User: How does an antibody grip a surface where charged side chains, which need polar partners, sit beside hydrophobic ones that favor burial? The target is a filamentous hemagglutinin family outer membrane protein from Pseudomonadota, possibly a single domain.

Target: MLKRLGDGFYEQRLIREQVVALTGQRYLDGYSNDEEQFKALMDAGIAFGKQYNLTPGVALTAEQMALLTGDIVWLVNTTVTLPDGSTQTVQVPQVYARVKTR

Starting antibody Fv: VH: EVQLVESGGGLVQPGGSLRLSCAASGFDVLINPIHWVRKAPGKGLEWVARILPLVPTTRYADSVKGRFTISADTSKNTAYLQMNSLRAEDTAVYYCSREDLETDEPFDYWGQGTLVTVSS VL: DIQMTQSPSSLSASVGDRVTITCRASQDIDNYLAWYQEKPGKAPKLLIYSASSLQSGVPSRFSGSRSGTDFTLTISSLQPEDFATYYCQQDYRAPLTFGQGTKVEIK

Computed backbone of the complex, before any changes:
Amino acid sequence: MLKRLGDGFYEQRLIREQVVALTGQRYLDGYSNDEEQFKALMDAGIAFGKQYNLTPGVALTAEQMALLTGDIVWLVNTTVTLPDGSTQTVQVPQVYARVKTR
Amino acid sequence: EVQLVESGGGLVQPGGSLRLSCAASGFDVLINPIHWVRKAPGKGLEWVARILPLVPTTRYADSVKGRFTISADTSKNTAYLQMNSLRAEDTAVYYCSREDLETDEPFDYWGQGTLVTVSS
Amino acid sequence: DIQMTQSPSSLSASVGDRVTITCRASQDIDNYLAWYQEKPGKAPKLLIYSASSLQSGVPSRFSGSRSGTDFTLTISSLQPEDFATYYCQQDYRAPLTFGQGTKVEIK
Repeated sequence: MLKRLGDGFYEQRLIREQVVALTGQRYLDGYSNDEEQFKALMDAGIAFGKQYNLTPGVALTAEQMALLTGDIVWLVNTTVTLPDGSTQTVQVPQVYARVKTR
Repeated sequence: EVQLVESGGGLVQPGGSLRLSCAASGFDVLINPIHWVRKAPGKGLEWVARILPLVPTTRYADSVKGRFTISADTSKNTAYLQMNSLRAEDTAVYYCSREDLETDEPFDYWGQGTLVTVSS
Repeated sequence: DIQMTQSPSSLSASVGDRVTITCRASQDIDNYLAWYQEKPGKAPKLLIYSASSLQSGVPSRFSGSRSGTDFTLTISSLQPEDFATYYCQQDYRAPLTFGQGTKVEIK
């Protein structure tokens, strides 16, 4: 069973969490708030997925990451264990940083 | 009701190891970051480490990088701080605290702390 | 790293006094500033987040404000239970950092 987290605010913070982990800063260059960053990266992820006909919910491979020309967010199906010991699959937004093409 | 309970503190010699536990209830550790914050005798509060298991992500203060490891067992709703290569300056009361990622509230709930004493 | 400088380091005040504590960030942190109260033998307690938002259950005599990189915690009429140490903390950029603390003592 596939689920999305929250109503978007939590997802914005999950994205920011990863940007801070990658860069030490709340926002990638060009963004000034959570909503701006979320929309731009999600839109870029949708475009990237369509361009390369990627499988929804499947994490990018190293080969796919090498195709990036900009930063994106991609929804990845993640199986988690709950406190009662049961498992659930949720869609987690994952930040992928571009690899510049020379 | 949100609660955080630390345990595992004690007296340890320099160079030794200790594992702290942060048992959480009333919220899911999987989706809310857990932090460790310490207060050394005669000093202020110092942030130590952060975990968000869902992604996952972890972060550490420079003073503890390479020596401390934060982890979580989501099936037990518990976070851990493994402290290795302990030094006298690590002596402190260690608190775990919650960040509410949904509301963007930092450290809205704290445990009562567990004392770690590093002394020869 | 972002340094948070509190002033004063300590102050003496009487019940009913208006108390003001200042915290300065070494660089822009937007409104990502929180205030905590610490009493001996007890865990810190969140008072203010996002510079000026009052945490649920915190008395309205506590308020926070921002002017650029200068942040202020105000207690409008000090009560006996308010004698404690207060910390500011930035959550703008890693690593998270606290001010050195301000001890509020009985005069």

Model: It has to match both chemistries, meeting target R13, E17 and R26 while covering target Y10, L14 and V92. Numbering is sequential along each chain. All structures and binding outcomes here are computed predictions, not measurements.

User: With heavy-chain L30S, R50Y and L52K plus light-chain Y92S, does it hold on as well as before?

Model: No, it is predicted to hold less well. Heavy-chain K52 takes over the salt bridge to target E17 from position 50, but the serines give up packing on target V80 and R26. Moving the charge apparently cannot offset those losses.

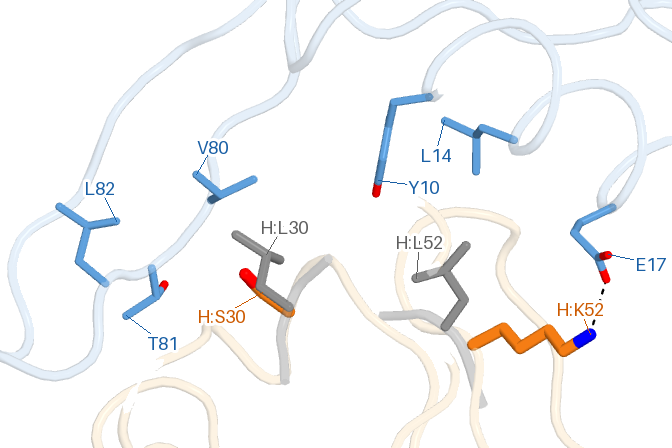
Heavy-chain L52K and L30S near target E17 and V80, with old side chains gray, new ones orange and target residues blue. Only one of the repeated predictions is pictured each time, with dashes for its possible hydrogen bonds; some don't hold up in repeat predictions, and the text doesn't count them.

User: Are heavy-chain L54F and L101A with light-chain D91Y and A94V worth making?

Model: Probably not; predicted binding falls sharply. No reliable pose emerges, but alanine plausibly sacrifices packing on target Y10 and R13, and tyrosine cannot reproduce aspartate's salt bridge to target R26.

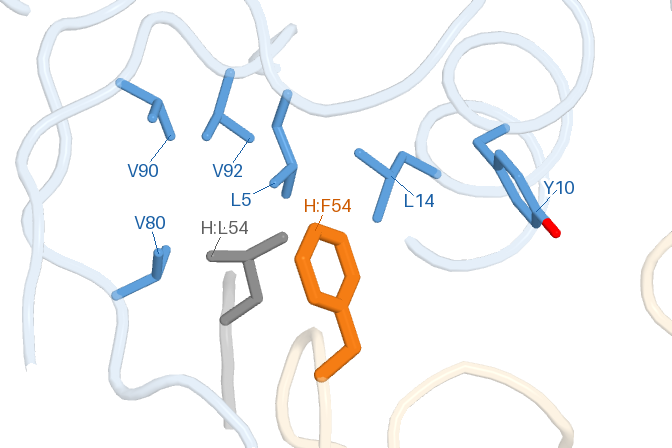
Heavy-chain L54F among target Y10, L14 and V92.

User: Is combining heavy-chain L52R, R59E and D104N with light-chain A94L a gain or a loss?

Model: Seemingly a large loss, with an uncertain modeled pose. Heavy-chain D104 pairs with target R13 and R16 in the current lead, so neutralizing it may contribute, as may disturbing heavy-chain R59's hydrogen bond to the target A21 backbone.

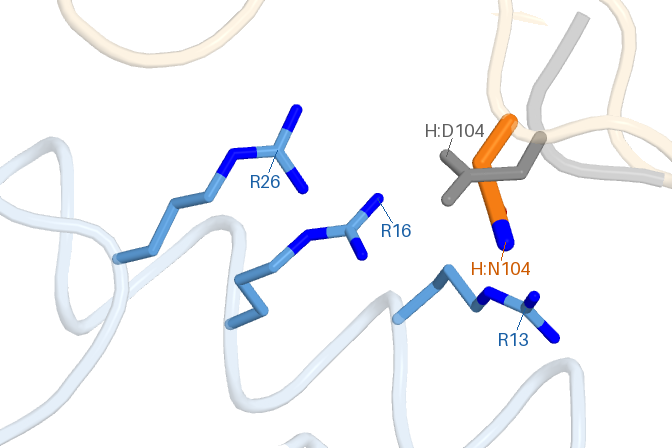
Heavy-chain D104N, overlaid on the earlier pose, near target R13, R16 and R26.

User: How do heavy-chain I31L and L54Q with light-chain Y32S and R93T fare?

Model: Far worse in the prediction, so the starting design remains the current lead. The new contacts are unresolved. Glutamine may be too polar for target L14 and V92, and serine too small to cover target R26.

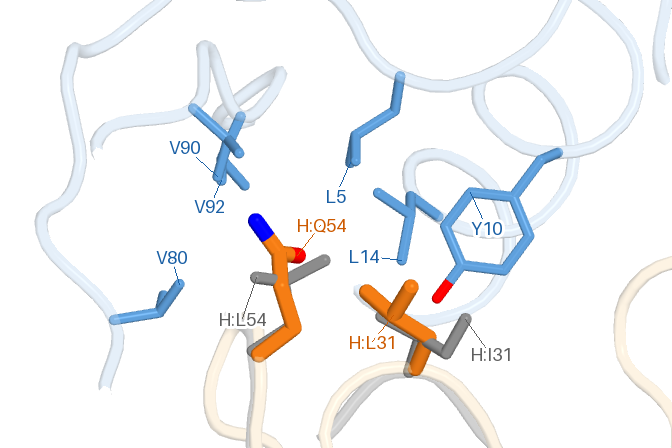
Heavy-chain L54Q and I31L, overlaid on the earlier pose, near target Y10, L14 and V92.

User: Does a design with light-chain Y32F, Y92F and A94S hold on as well?

Model: Yes, and much better by prediction, making it the current lead. Both rings still lie against target R26, although position 92 loses its backbone hydrogen bond. Light-chain S94 forms a backbone-to-backbone hydrogen bond with target G24, which alanine only grazes, and light-chain R93 gains a hydrogen bond to target Q25. The loop may sit more snugly, though no mutation can claim the credit alone.

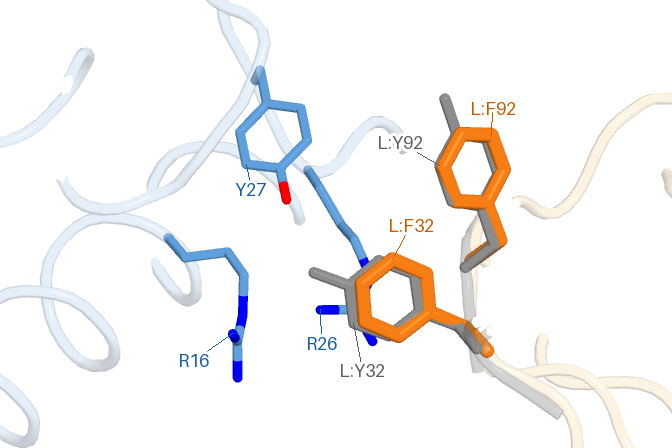
Light-chain Y32F and Y92F around target R16, R26 and Y27.

User: What about heavy-chain L52Y, L54W and D104E? Worth it?

Model: Probably not; a steep drop is predicted. Tryptophan reaches target V76, T78 and P93 but leaves target Y10 and L14. The antibody shifts, losing a backbone hydrogen bond to target Y10. Added bulk may buy new contacts at the cost of the existing fit.

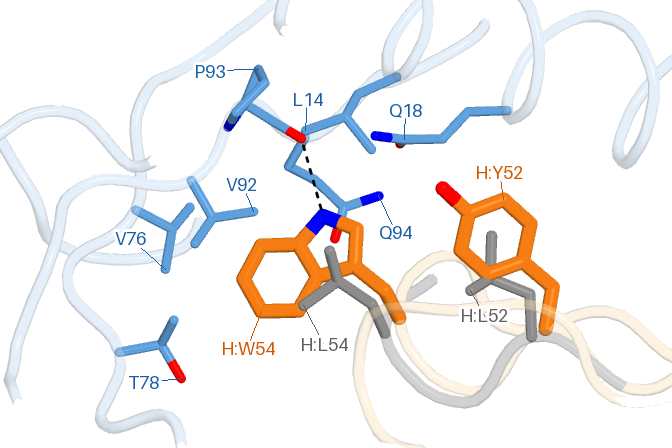
Heavy-chain L54W and L52Y near target Q18, V92 and P93, with the old binder overlaid on the new pose.

User: Gain or loss for heavy-chain I31Y and L101Y with light-chain F32E?

Model: A large predicted loss. The tyrosines add contacts, including with target L5 and E17, so their interactions do not explain it. Light-chain E32 trades ring packing for a salt bridge to target R26, while light-chain D91 loses its own. The new acid may simply displace an existing partner.

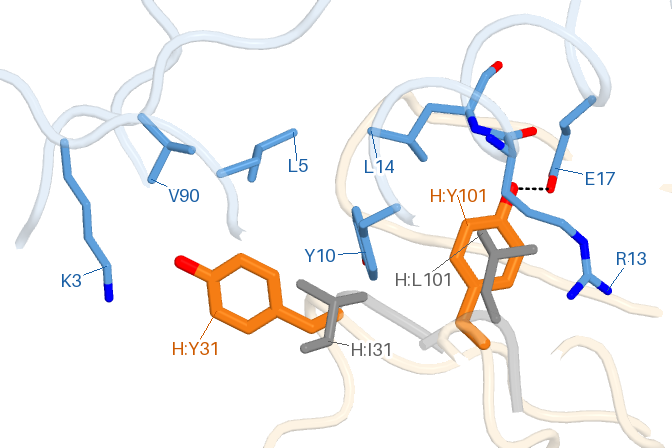
Heavy-chain L101Y and I31Y near target L5, Y10, R13 and E17.

User: How do heavy-chain L54M and D104G with light-chain F32W and R93T compare with the current lead?

Model: They are expected to fare much worse. Without a dependable pose the cause is unclear, but glycine removes the carboxylate serving target R13 and R16 and could loosen the loop.

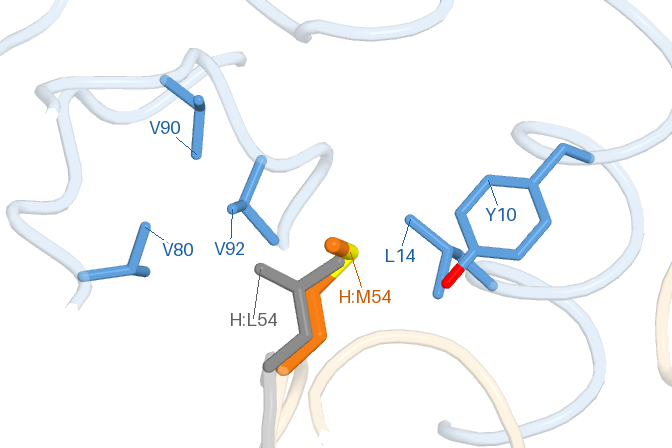
Heavy-chain L54M, overlaid on the earlier pose, beside target Y10, L14 and V92.

User: Is the hold as good with heavy-chain I31L and V55L plus light-chain F32W and R93F?

Model: No, the modeled hold is weaker. Heavy-chain L31 adds packing, but heavy-chain L55 loses the backbone hydrogen bond to target Q94, and light-chain F93 touches target Q25 without arginine's hydrogen bond. Extra hydrophobic contact seems not to repay those bonds.

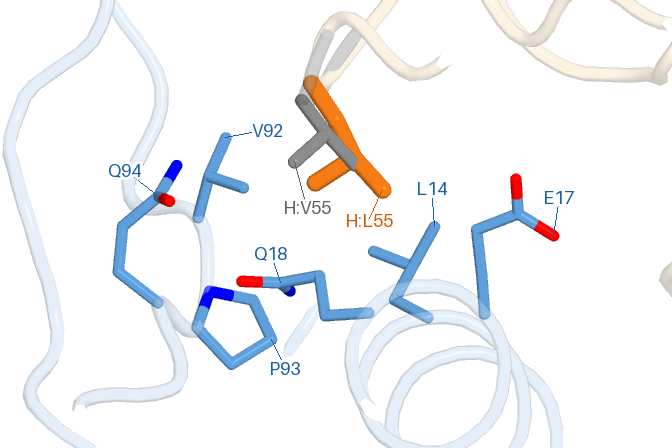
Heavy-chain V55L near target E17, Q18 and Q94.

User: Are heavy-chain L30I, L52K and D104E worthwhile?

Model: Probably not; computed binding drops greatly, with no trustworthy pose. The original leucines rest against target V80 and E17. Lysine looks complementary to that glutamate, but heavy-chain R50 already pairs with it, so another cation here may be poorly accommodated.

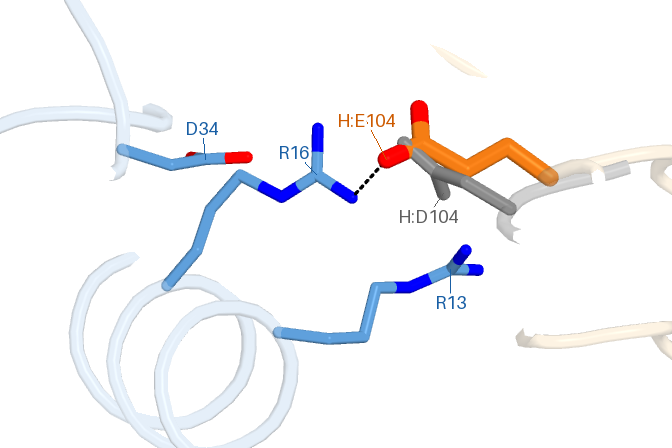
Heavy-chain D104E near target R13, R16 and D34.

User: Would you call heavy-chain D28I, L101M and E102L a gain or a loss?

Model: Seemingly neither; the prediction is a wash, and the current lead stays. Isoleucine keeps contact with target P83, methionine adds target L14, and leucine forfeits a salt bridge to target R4. These effects may cancel.

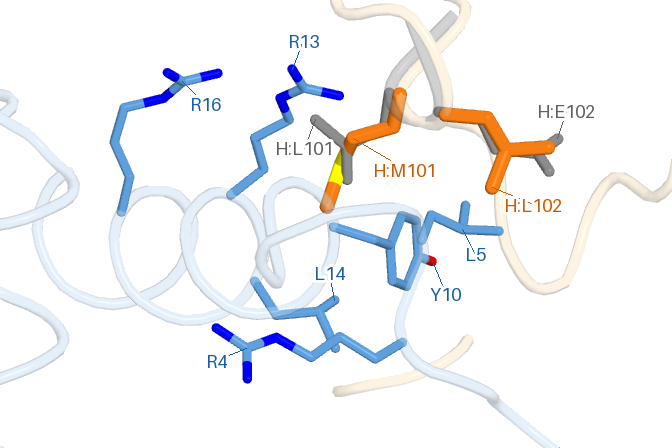
Heavy-chain L101M and E102L near target R4, Y10, R13 and L14.

User: How does the design with heavy-chain L54N, E102Q and D104E fare?

Model: Far worse, as modeled. Asparagine only brushes target V92, where leucine also covers target Y10 and L14. The salt bridge to target R4 disappears and the pose moves. Heavy-chain E104 keeps both its salt bridges, suggesting they alone cannot secure the fit.

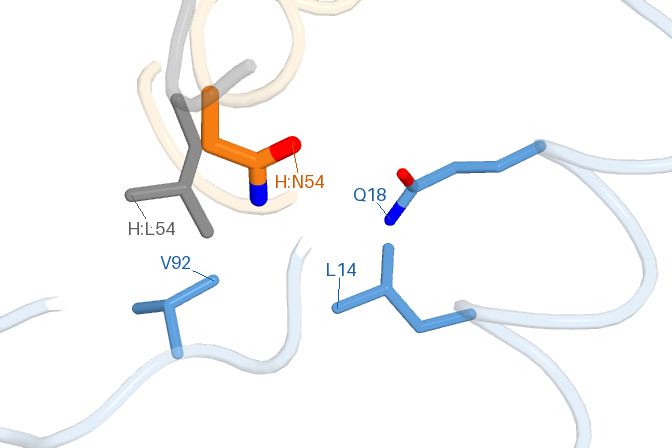
Heavy-chain L54N near target L14, Q18 and V92, with the old binder overlaid on the new pose.

User: With heavy-chain D28M, I31G and N32D plus light-chain F32Y, does it hold on as well?

Model: Yes, it is predicted to hold better and becomes the current lead. Heavy-chain M28 adds packing on target M1, and heavy-chain D32 gains a salt bridge to target R4. Glycine keeps the backbone hydrogen bond to target Y10, which needs no side chain. The restored light-chain tyrosine hydrogen-bonds to target Y27. Any of these additions could contribute.

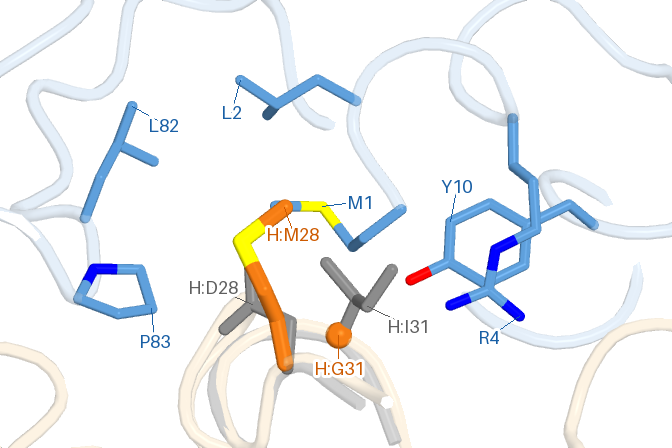
Heavy-chain D28M and I31G near target M1, Y10 and P83.

User: Is it worth adding heavy-chain G31Q, L52K and D104Q with light-chain Y32F?

Model: Probably not; binding is expected to fall a long way. The pose is unreliable, but glutamine lacks the charge that pairs heavy-chain D104 with target R13, R16 and R26, and phenylalanine drops the hydroxyl available to target Y27.

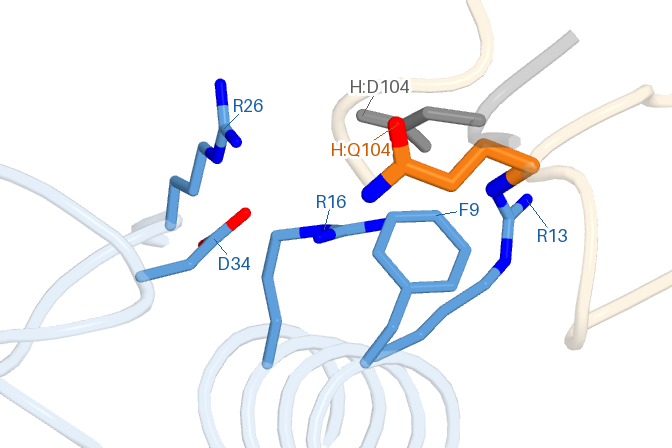
Heavy-chain D104Q among target R13, R16 and R26.

User: Do heavy-chain E99A, L101F and F107L with light-chain F92Y amount to a gain or a loss?

Model: A predicted gain, so this becomes the current lead. Heavy-chain F101 keeps packing on target Y10 and R13, leaves target L14 and regains a backbone hydrogen bond to target R13. Light-chain Y92 still covers target R26, and heavy-chain M28 and L30 now reach target L2. Heavy-chain positions 99 and 107 make no persistent target contact before or after, so any effect is probably indirect.

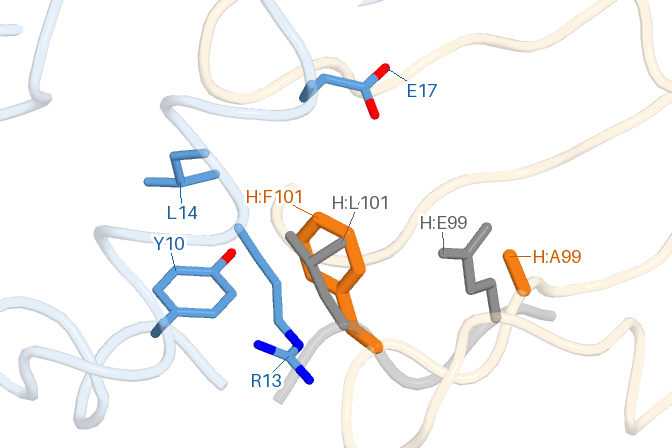
Heavy-chain L101F and E99A near target Y10, R13, L14 and E17.

User: Which design is best overall?

Model: That one, with a confidently modeled interface and predicted binding far better than the start. It carries heavy-chain D28M, I31G, N32D, E99A, L101F and F107L, plus light-chain A94S.

Its sequence: VH: EVQLVESGGGLVQPGGSLRLSCAASGFMVLGDPIHWVRKAPGKGLEWVARILPLVPTTRYADSVKGRFTISADTSKNTAYLQMNSLRAEDTAVYYCSRADFETDEPLDYWGQGTLVTVSS VL: DIQMTQSPSSLSASVGDRVTITCRASQDIDNYLAWYQEKPGKAPKLLIYSASSLQSGVPSRFSGSRSGTDFTLTISSLQPEDFATYYCQQDYRSPLTFGQGTKVEIK

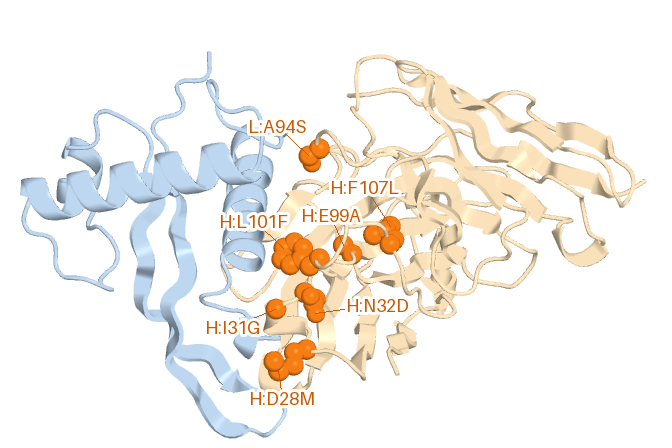
The whole final complex, with the target pale blue, the binder pale orange and side chains differing from the start as orange spheres.

User: What does this target want from a binder?

Model: The predictions favor leucine at heavy-chain 54 against target Y10, L14 and V92, hydrophobic side chains at heavy-chain 28, 30 and 101, and backbone hydrogen bonds from heavy-chain 31 and 55. Target E17 is served by heavy-chain R50, T57 and R59, with heavy-chain L52 alongside. Light-chain 32 and 92 suit phenylalanine or tyrosine against target R26, while light-chain R93 and S94 hydrogen-bond to target Q25 and G24.

They also favor keeping heavy-chain D104. Every design replacing it, even with glutamate, scores far worse, although the final contacts do not explain why: there, heavy-chain E102 and E105 supply the salt bridges to target R4 and R16.

Because mutations come in groups, these preferences are inferences. With that caution, the predictions argue against polar or larger residues at heavy-chain 54, positive or aromatic ones at heavy-chain 52, and small or acidic replacements for the light-chain rings.